# Antibody swaps against a rhodanese domain-containing protein

The target is a rhodanese domain-containing protein from Bdellovibrionota.

Target sequence: MWKVINAIIVRKKITAFKNMNAIIIDVRTKEEFQTSSNPNSKNIPLDLIEANLKNFDPNKPIIVCCRSGHRSGIAAKIIRKHGFQKVLNGGPWQNTK

Starting antibody Fv, with heavy (HC) and light (LC) chains each numbered sequentially: VH: EVQLQQSGAELVKPGASVKLSCTASGFTITKYIIHWVKQRPEQGLEWIGRIVPYNGNTKYDPKFQGKATITADTSSNTAYLQLSSLTSEDTAVYYCARSAILRYWGQGTTLTVSS VL: DIVLTQSQKFMSTSVGDRVSVTCKASQNIEFDLAWYQQKPGQSPKALIYSATNRHSGVPDRFTGSGSGTDFTLTISNVQSEDLAEYFCQQDLTDPYTFGGGTKLEIK

This is the structural model for those sequences.
Amino acid sequence: MWKVINAIIVRKKITAFKNMNAIIIDVRTKEEFQTSSNPNSKNIPLDLIEANLKNFDPNKPIIVCCRSGHRSGIAAKIIRKHGFQKVLNGGPWQNTK
Amino acid sequence: EVQLQQSGAELVKPGASVKLSCTASGFTITKYIIHWVKQRPEQGLEWIGRIVPYNGNTKYDPKFQGKATITADTSSNTAYLQLSSLTSEDTAVYYCARSAILRYWGQGTTLTVSS
Amino acid sequence: DIVLTQSQKFMSTSVGDRVSVTCKASQNIEFDLAWYQQKPGQSPKALIYSATNRHSGVPDRFTGSGSGTDFTLTISNVQSEDLAEYFCQQDLTDPYTFGGGTKLEIK
């Protein structure tokens, strides 16, 4: 029951972020992304996320995703520490479609 | 290879100021948060603050505001920690560390404040 | 400030043993806890981030566990080179804070 409720809440937040023209970042490996991914997302593997943040507008909303939500949770915290205002852990990348 | 090379040991008198350096190799500091951490044997590790070099934003532990100033020179790939109005309480080893999650640490700089 | 308490200041063990270093946070810090190893005369070395994730190059005998307020670093099959002080650190909120450390002695 908790998992179903949390999934609905996350999908509603993703829709809200998309309506604000959020950037979708998939933090999975290059190989995972090439196998299957949301074509409207950018692949920046978790190890490289911090190195790429200077190129983003810190006021632009960002959705991060991965396979299960674990790596994207870590990425979201890194992004917030760089001063980004609107950052959502979108969980599994399929949620971002 | 990611490395943070810190400046050499300092022996300074009370009341003086000192500027410690942390030079990066194997990466560009404009891409990462750089932290400064103080270590004393009885007080352990204390986070001083951090800088985001690409925009210059800093944050400090309130205990170090007025004492510490963190800067970066992106052209020399170097972060700095300036400590003012030195007292014996500032005698410590000072580390710089890279990344939001403090993965890579410099070798440390020993500062001794002695009359 | 979030206080991190490592209740054991000193621990003694033998090669091959399993030992657990604990860290208790004064409030819920979710998974925002890191573990560091500091060998005598050296700078800290990062072991674990986000409570459970081992940094690359860290031997798999080092395992982080816990969430919320109670965290553990477990060292299985202790080796003589594990002689060090171990610190936890939180990065949920500023200022970042460290535990007081646990010195591991190996007989």

All structures and binding outcomes here are computed predictions, not measurements.

## LC D32Y

This mutant scores far below the starting design, our first reference. LC D32, in CDR-L1, lies against target K77 and forms a salt bridge with it. Tyrosine removes the charge and adds a bulky ring, and the mutant cannot be placed reliably on the target. The lysine probably needs a compact, acidic partner here.

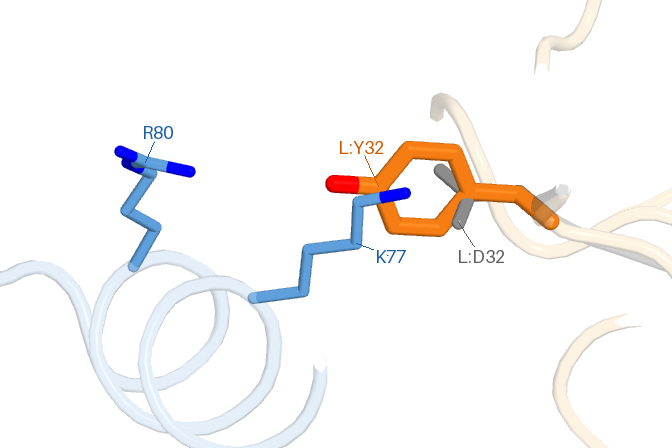
LC D32Y is overlaid on the reference pose near target K77 and R80, with the old side chain gray, the new one orange and target residues blue. These views use one predicted model apiece and draw its polar contacts as dashes; the description keeps to bonds found in a majority of the models.

## LC E30L/N53L

The predicted effect of this pair is strongly negative. In the reference, LC E30 in CDR-L1 forms a salt bridge with target K77, while LC N53 in CDR-L2 hydrogen-bonds to target H70. Leucine can do neither, and no dependable binding pose emerges. Either swap, or both, could be responsible.

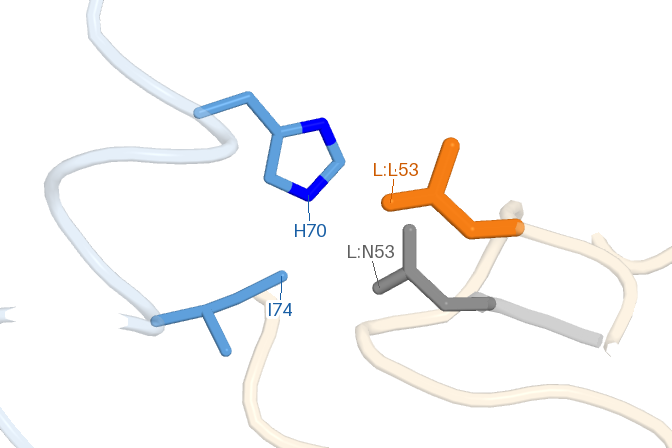
LC N53L is shown with target H70 and I74.

## HC Y54Q

HC Y54Q underperforms badly in silico. The CDR-H2 tyrosine rests against target K54 and hydrogen-bonds to target H82. Glutamine can also form hydrogen bonds, yet the mutant's placement is uncertain. This suggests that the ring's flat surface and reach matter, beyond simply offering a polar group.

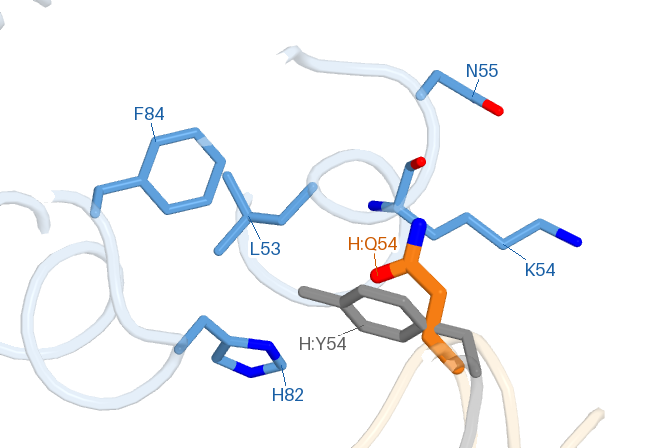
HC Y54Q is overlaid on the reference pose beside target L53, K54, N55, H82 and F84.

## HC Y54P/LC Y96W

Together these swaps come out far behind in the prediction. Proline removes the HC tyrosine's ring and hydroxyl and constrains the loop backbone. Tryptophan enlarges LC Y96, a CDR-L3 residue that only grazes target K81. No trustworthy pose results, and the two effects cannot be separated.

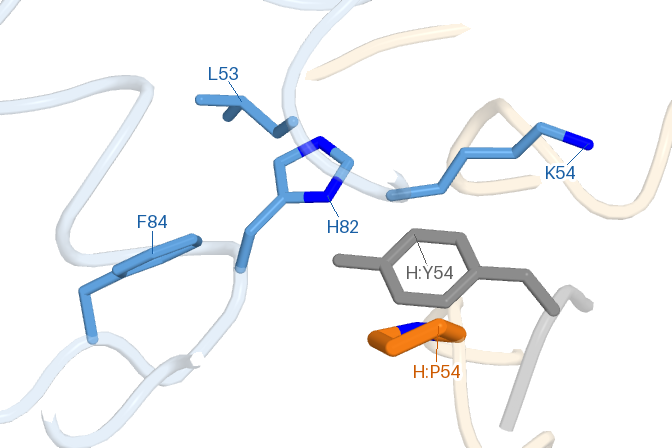
HC Y54P is overlaid on the reference pose beside target L53, K54, H82 and F84.

## HC I33G

The mutant shows a large predicted loss. HC I33, in CDR-H1, hydrogen-bonds through its backbone to target E50 and nestles against target K81 and H82. Glycine keeps the backbone atoms, but the complex is no longer modelled with confidence. An emptied space and a looser loop are both plausible causes.

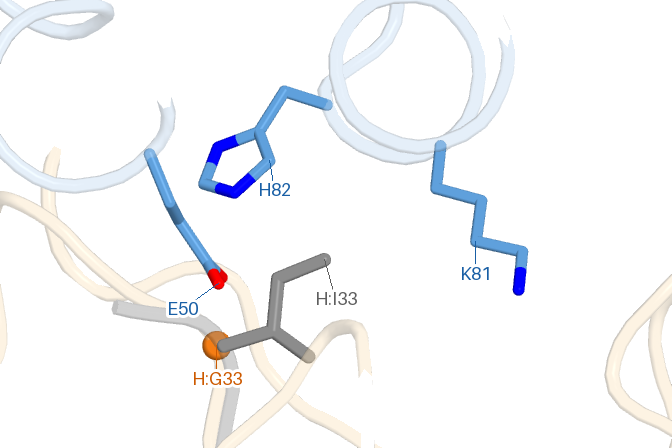
HC I33G is overlaid on the reference pose with target E50, K81 and H82.

## HC Y54I

HC Y54I scores far below the reference. Isoleucine is hydrophobic, but it lacks the tyrosine's flat face for target K54 and its hydroxyl for target H82, and the mutant finds no convincing pose. With glutamine also faring poorly, neither polarity nor hydrophobicity alone seems sufficient.

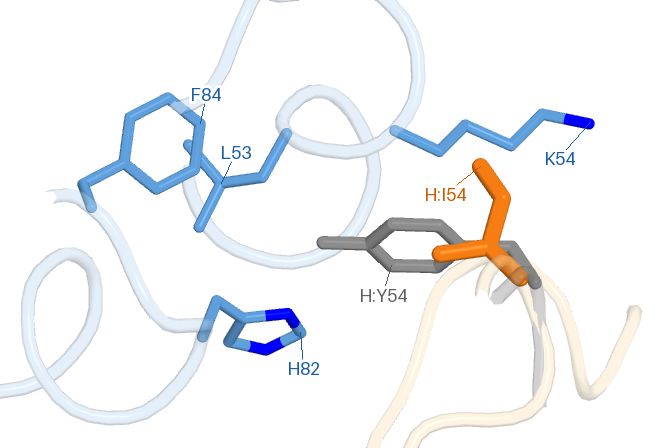
HC Y54I is overlaid on the reference pose beside target L53, K54, H82 and F84.

## HC R103S

For this swap, the predicted effect is strongly negative. HC R103, in CDR-H3, has no persistent contact with the target, yet serine leaves the binding pose unresolved. The contacts do not explain this, although the arginine might support the loop's shape.

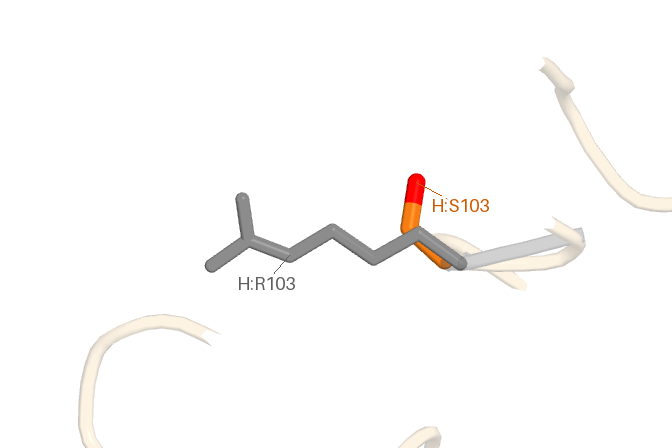
HC R103S is shown with no target residue close enough to draw.

## HC R50K

HC R50K comes out far behind in the prediction. This CDR-H2 arginine only brushes target K81, and lysine preserves its charge, but the mutant has no reliable placement. So light a contact explains little. Arginine's broader hydrogen-bonding group may have a structural role within the antibody.

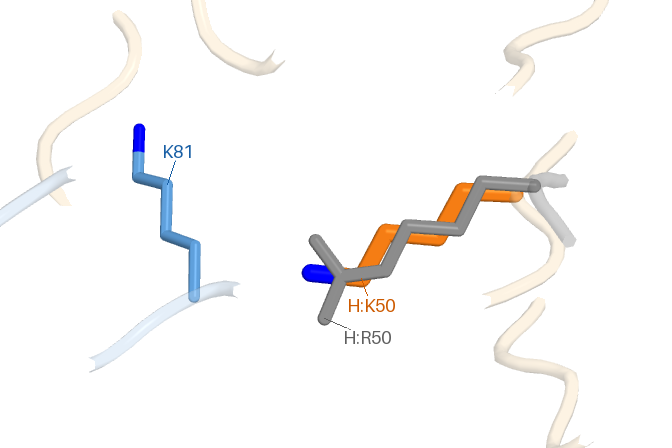
HC R50K is shown with target K81.

## HC I33Y

This mutant underperforms by a wide margin in silico. Tyrosine puts a long aromatic group where isoleucine fits against target K81 and H82, and the pose becomes uncertain. Since glycine also fares badly, the site appears to need a side chain of intermediate size.

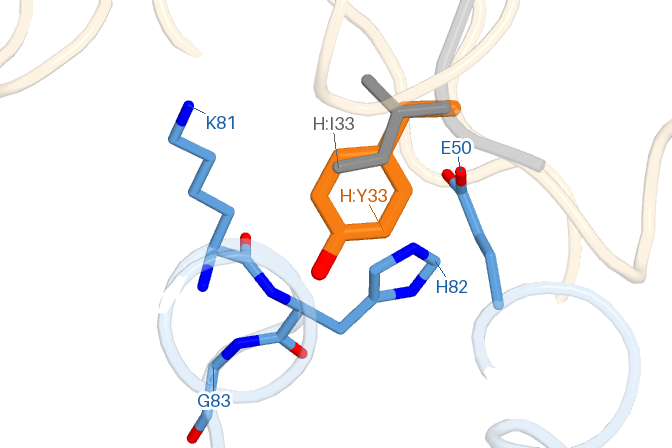
HC I33Y is overlaid on the reference pose with target E50, K81, H82 and G83.

## HC T30D

HC T30D scores above the reference. The original CDR-H1 threonine hardly reaches target K54, whereas aspartate settles against it and forms a salt bridge. Giving that lysine an oppositely charged partner is the likely source of the predicted gain. This mutant becomes the reference.

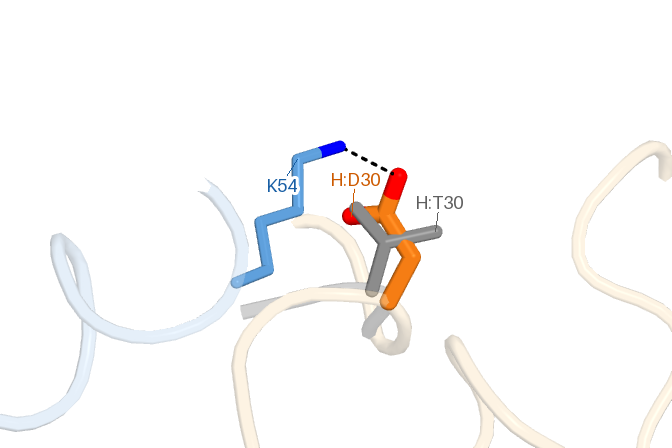
HC T30D is shown with target K54.

## HC Y32W/Y54R

The pair brings a large predicted loss. HC Y32, in CDR-H1, lies against target E50 and A51, where tryptophan may be too bulky. Arginine replaces the HC Y54 ring with a positive charge beside target K54, which could repel it. Without a credible pose or either swap tested alone, the cause stays open.

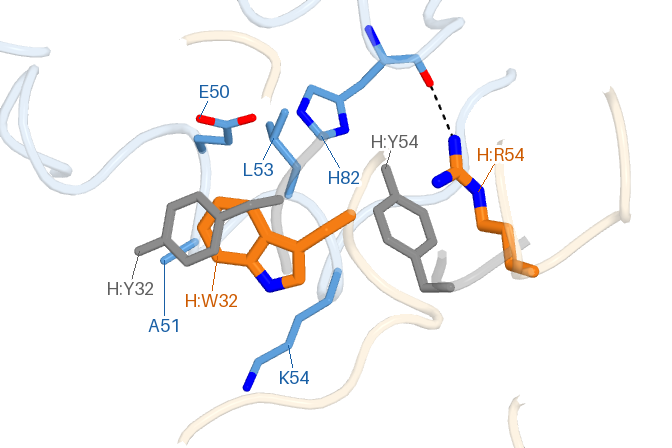
HC Y32W/Y54R is shown with target E50, A51, L53, K54 and H82.

## HC V52I/N55T

This CDR-H2 mutant outperforms the reference in silico. HC V52 makes only glancing contact with target H82, and isoleucine, one carbon larger, fits against it. Neither asparagine nor threonine at HC 55 holds a steady target contact.

Elsewhere, HC S99 gains a hydrogen bond to target E50, while the HC I33 backbone bond to that glutamate and the salt bridge from LC D91 to target K81 disappear. Better packing is a plausible explanation, but neither swap is isolated. Both are carried into the new reference.

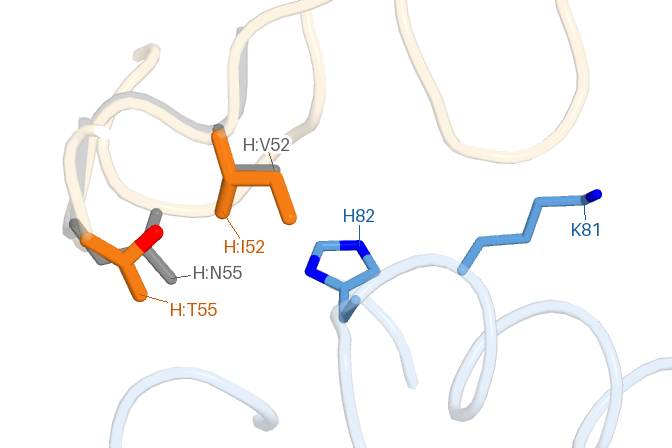
HC V52I/N55T is shown with target K81 and H82.

## HC Y32L/Y54Q

The predicted effect here is strongly negative. The swaps remove the aromatic rings facing target E50 and A51 on one side and target K54 and H82 on the other, and no well-defined pose remains. HC Y54Q already fared poorly alone, so this mutant says little about leucine at HC 32.

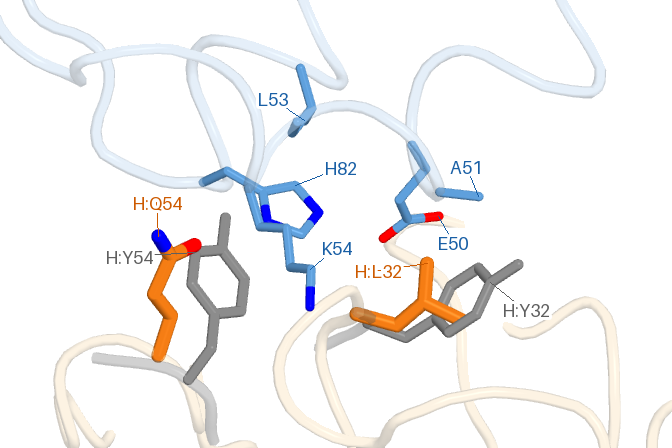
HC Y32L/Y54Q is shown with target E50, A51, L53, K54 and H82.

## HC Y32N

HC Y32N scores far below the reference. The tyrosine covers target E50 and A51, while the smaller asparagine only skims target E50 and H82. New contacts appear between HC K31 and target K54 and between HC Y54 and target L53, and LC D91 regains its salt bridge to target K81. These apparently cannot make up for the missing ring.

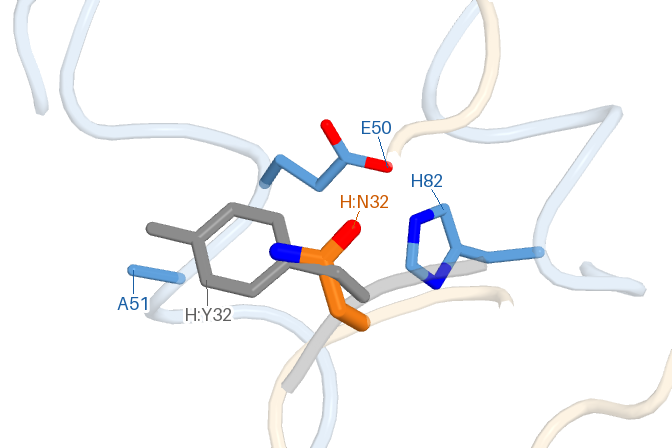
HC Y32N is shown with target E50, A51 and H82.

## HC S99G

This CDR-H3 swap comes out ahead in the prediction. Serine hydrogen-bonds to target E50, which glycine scarcely contacts. However, the HC I33 backbone bond to that glutamate returns, LC S50 meets target I74, and LC D94 forms a salt bridge with target K81, while LC D91 loses its packing against that lysine.

Removing the serine may let target E50 sit better against the antibody backbone, so giving up a hydrogen bond need not be costly. The mutant becomes the reference.

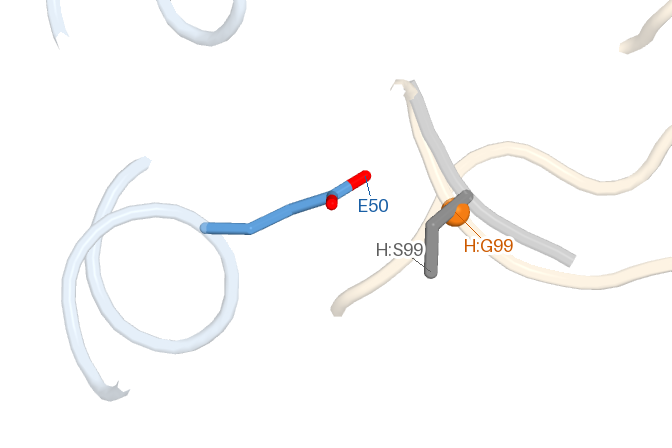
HC S99G is shown with target E50.

## LC D94L

LC D94L scores about level with the reference, which stays in place. The CDR-L3 aspartate's salt bridge to target K81 is lost, and leucine makes no lasting target contact.

Its neighbors rearrange: LC D91 moves its salt bridge from target K77 to K81, LC E30 pairs with target K77, and the HC A100 backbone bonds to target K81. HC I101 and LC D91 no longer lie against target K77. The nearby acids seem able to cover for one another.

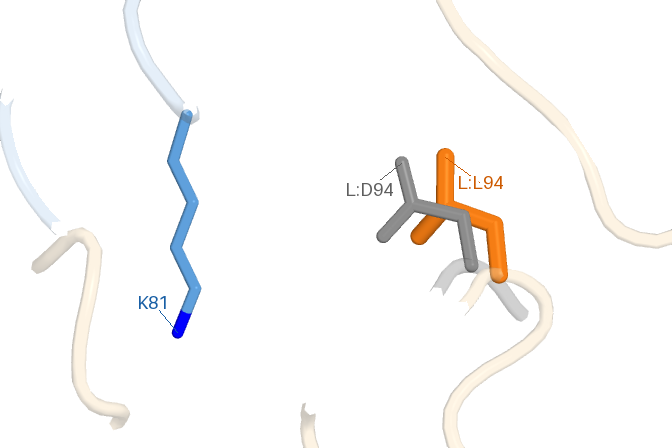
LC D94L is shown with target K81.

## HC Y32R

HC Y32R underperforms heavily in silico. Arginine keeps contact with target E50 and A51 and even adds a salt bridge to the glutamate. Meanwhile, the HC I33 backbone bond to target E50 is lost, as is the packing of LC D91 against target K77. As with asparagine, the likely lesson is that a polar side chain substitutes poorly for the ring, even with a complementary charge.

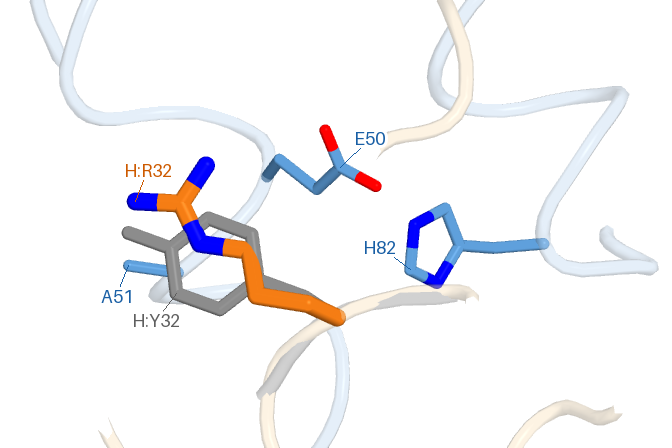
HC Y32R is shown with target E50, A51 and H82.

## The resulting design

The best design carries HC T30D/V52I/N55T/S99G and an unchanged LC. It scores far above the starting design, and its interface is predicted with confidence.

Final sequence: VH: EVQLQQSGAELVKPGASVKLSCTASGFTIDKYIIHWVKQRPEQGLEWIGRIIPYTGNTKYDPKFQGKATITADTSSNTAYLQLSSLTSEDTAVYYCARGAILRYWGQGTTLTVSS VL: DIVLTQSQKFMSTSVGDRVSVTCKASQNIEFDLAWYQQKPGQSPKALIYSATNRHSGVPDRFTGSGSGTDFTLTISNVQSEDLAEYFCQQDLTDPYTFGGGTKLEIK

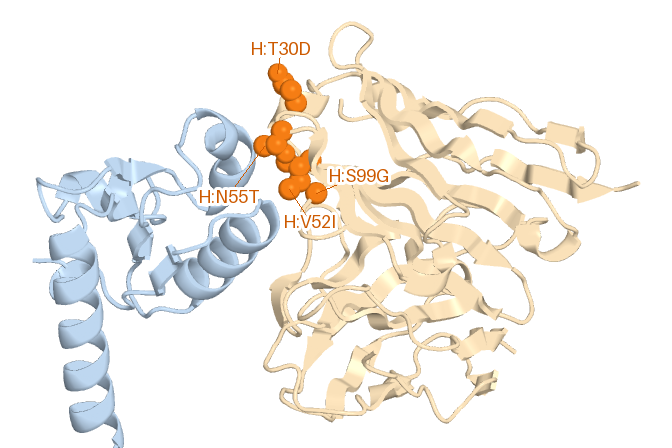
The whole final complex is shown with the target pale blue, the antibody pale orange and the side chains that differ from the start as orange spheres.

## What this target wants from a binder

The predictions favor acidic partners for the lysines on this largely helical surface. HC D30 pairs with target K54, LC D32 and D91 with target K77, and LC D94 with target K81. LC D32 appears important, whereas LC D94 can be replaced with little predicted change.

They also favor tyrosine at HC 32, over target E50 and A51, and at HC 54, between target K54 and H82. Isoleucine suits HC 33 and, in combination with HC T55, HC 52. Glycine is favored over serine at HC 99, with target E50 held by the backbones of HC I33 and A100. The modelled interface extends through HC A100 and I101 against target I78, LC Y49 and S50 against target I74, and the hydrogen bond from LC N53 to target H70.

The predictions argue against replacing either HC tyrosine, greatly shrinking or enlarging HC I33, or putting leucine at both LC 30 and 53. They also favor keeping HC R50 and R103, although these arginines have little or no contact with the target.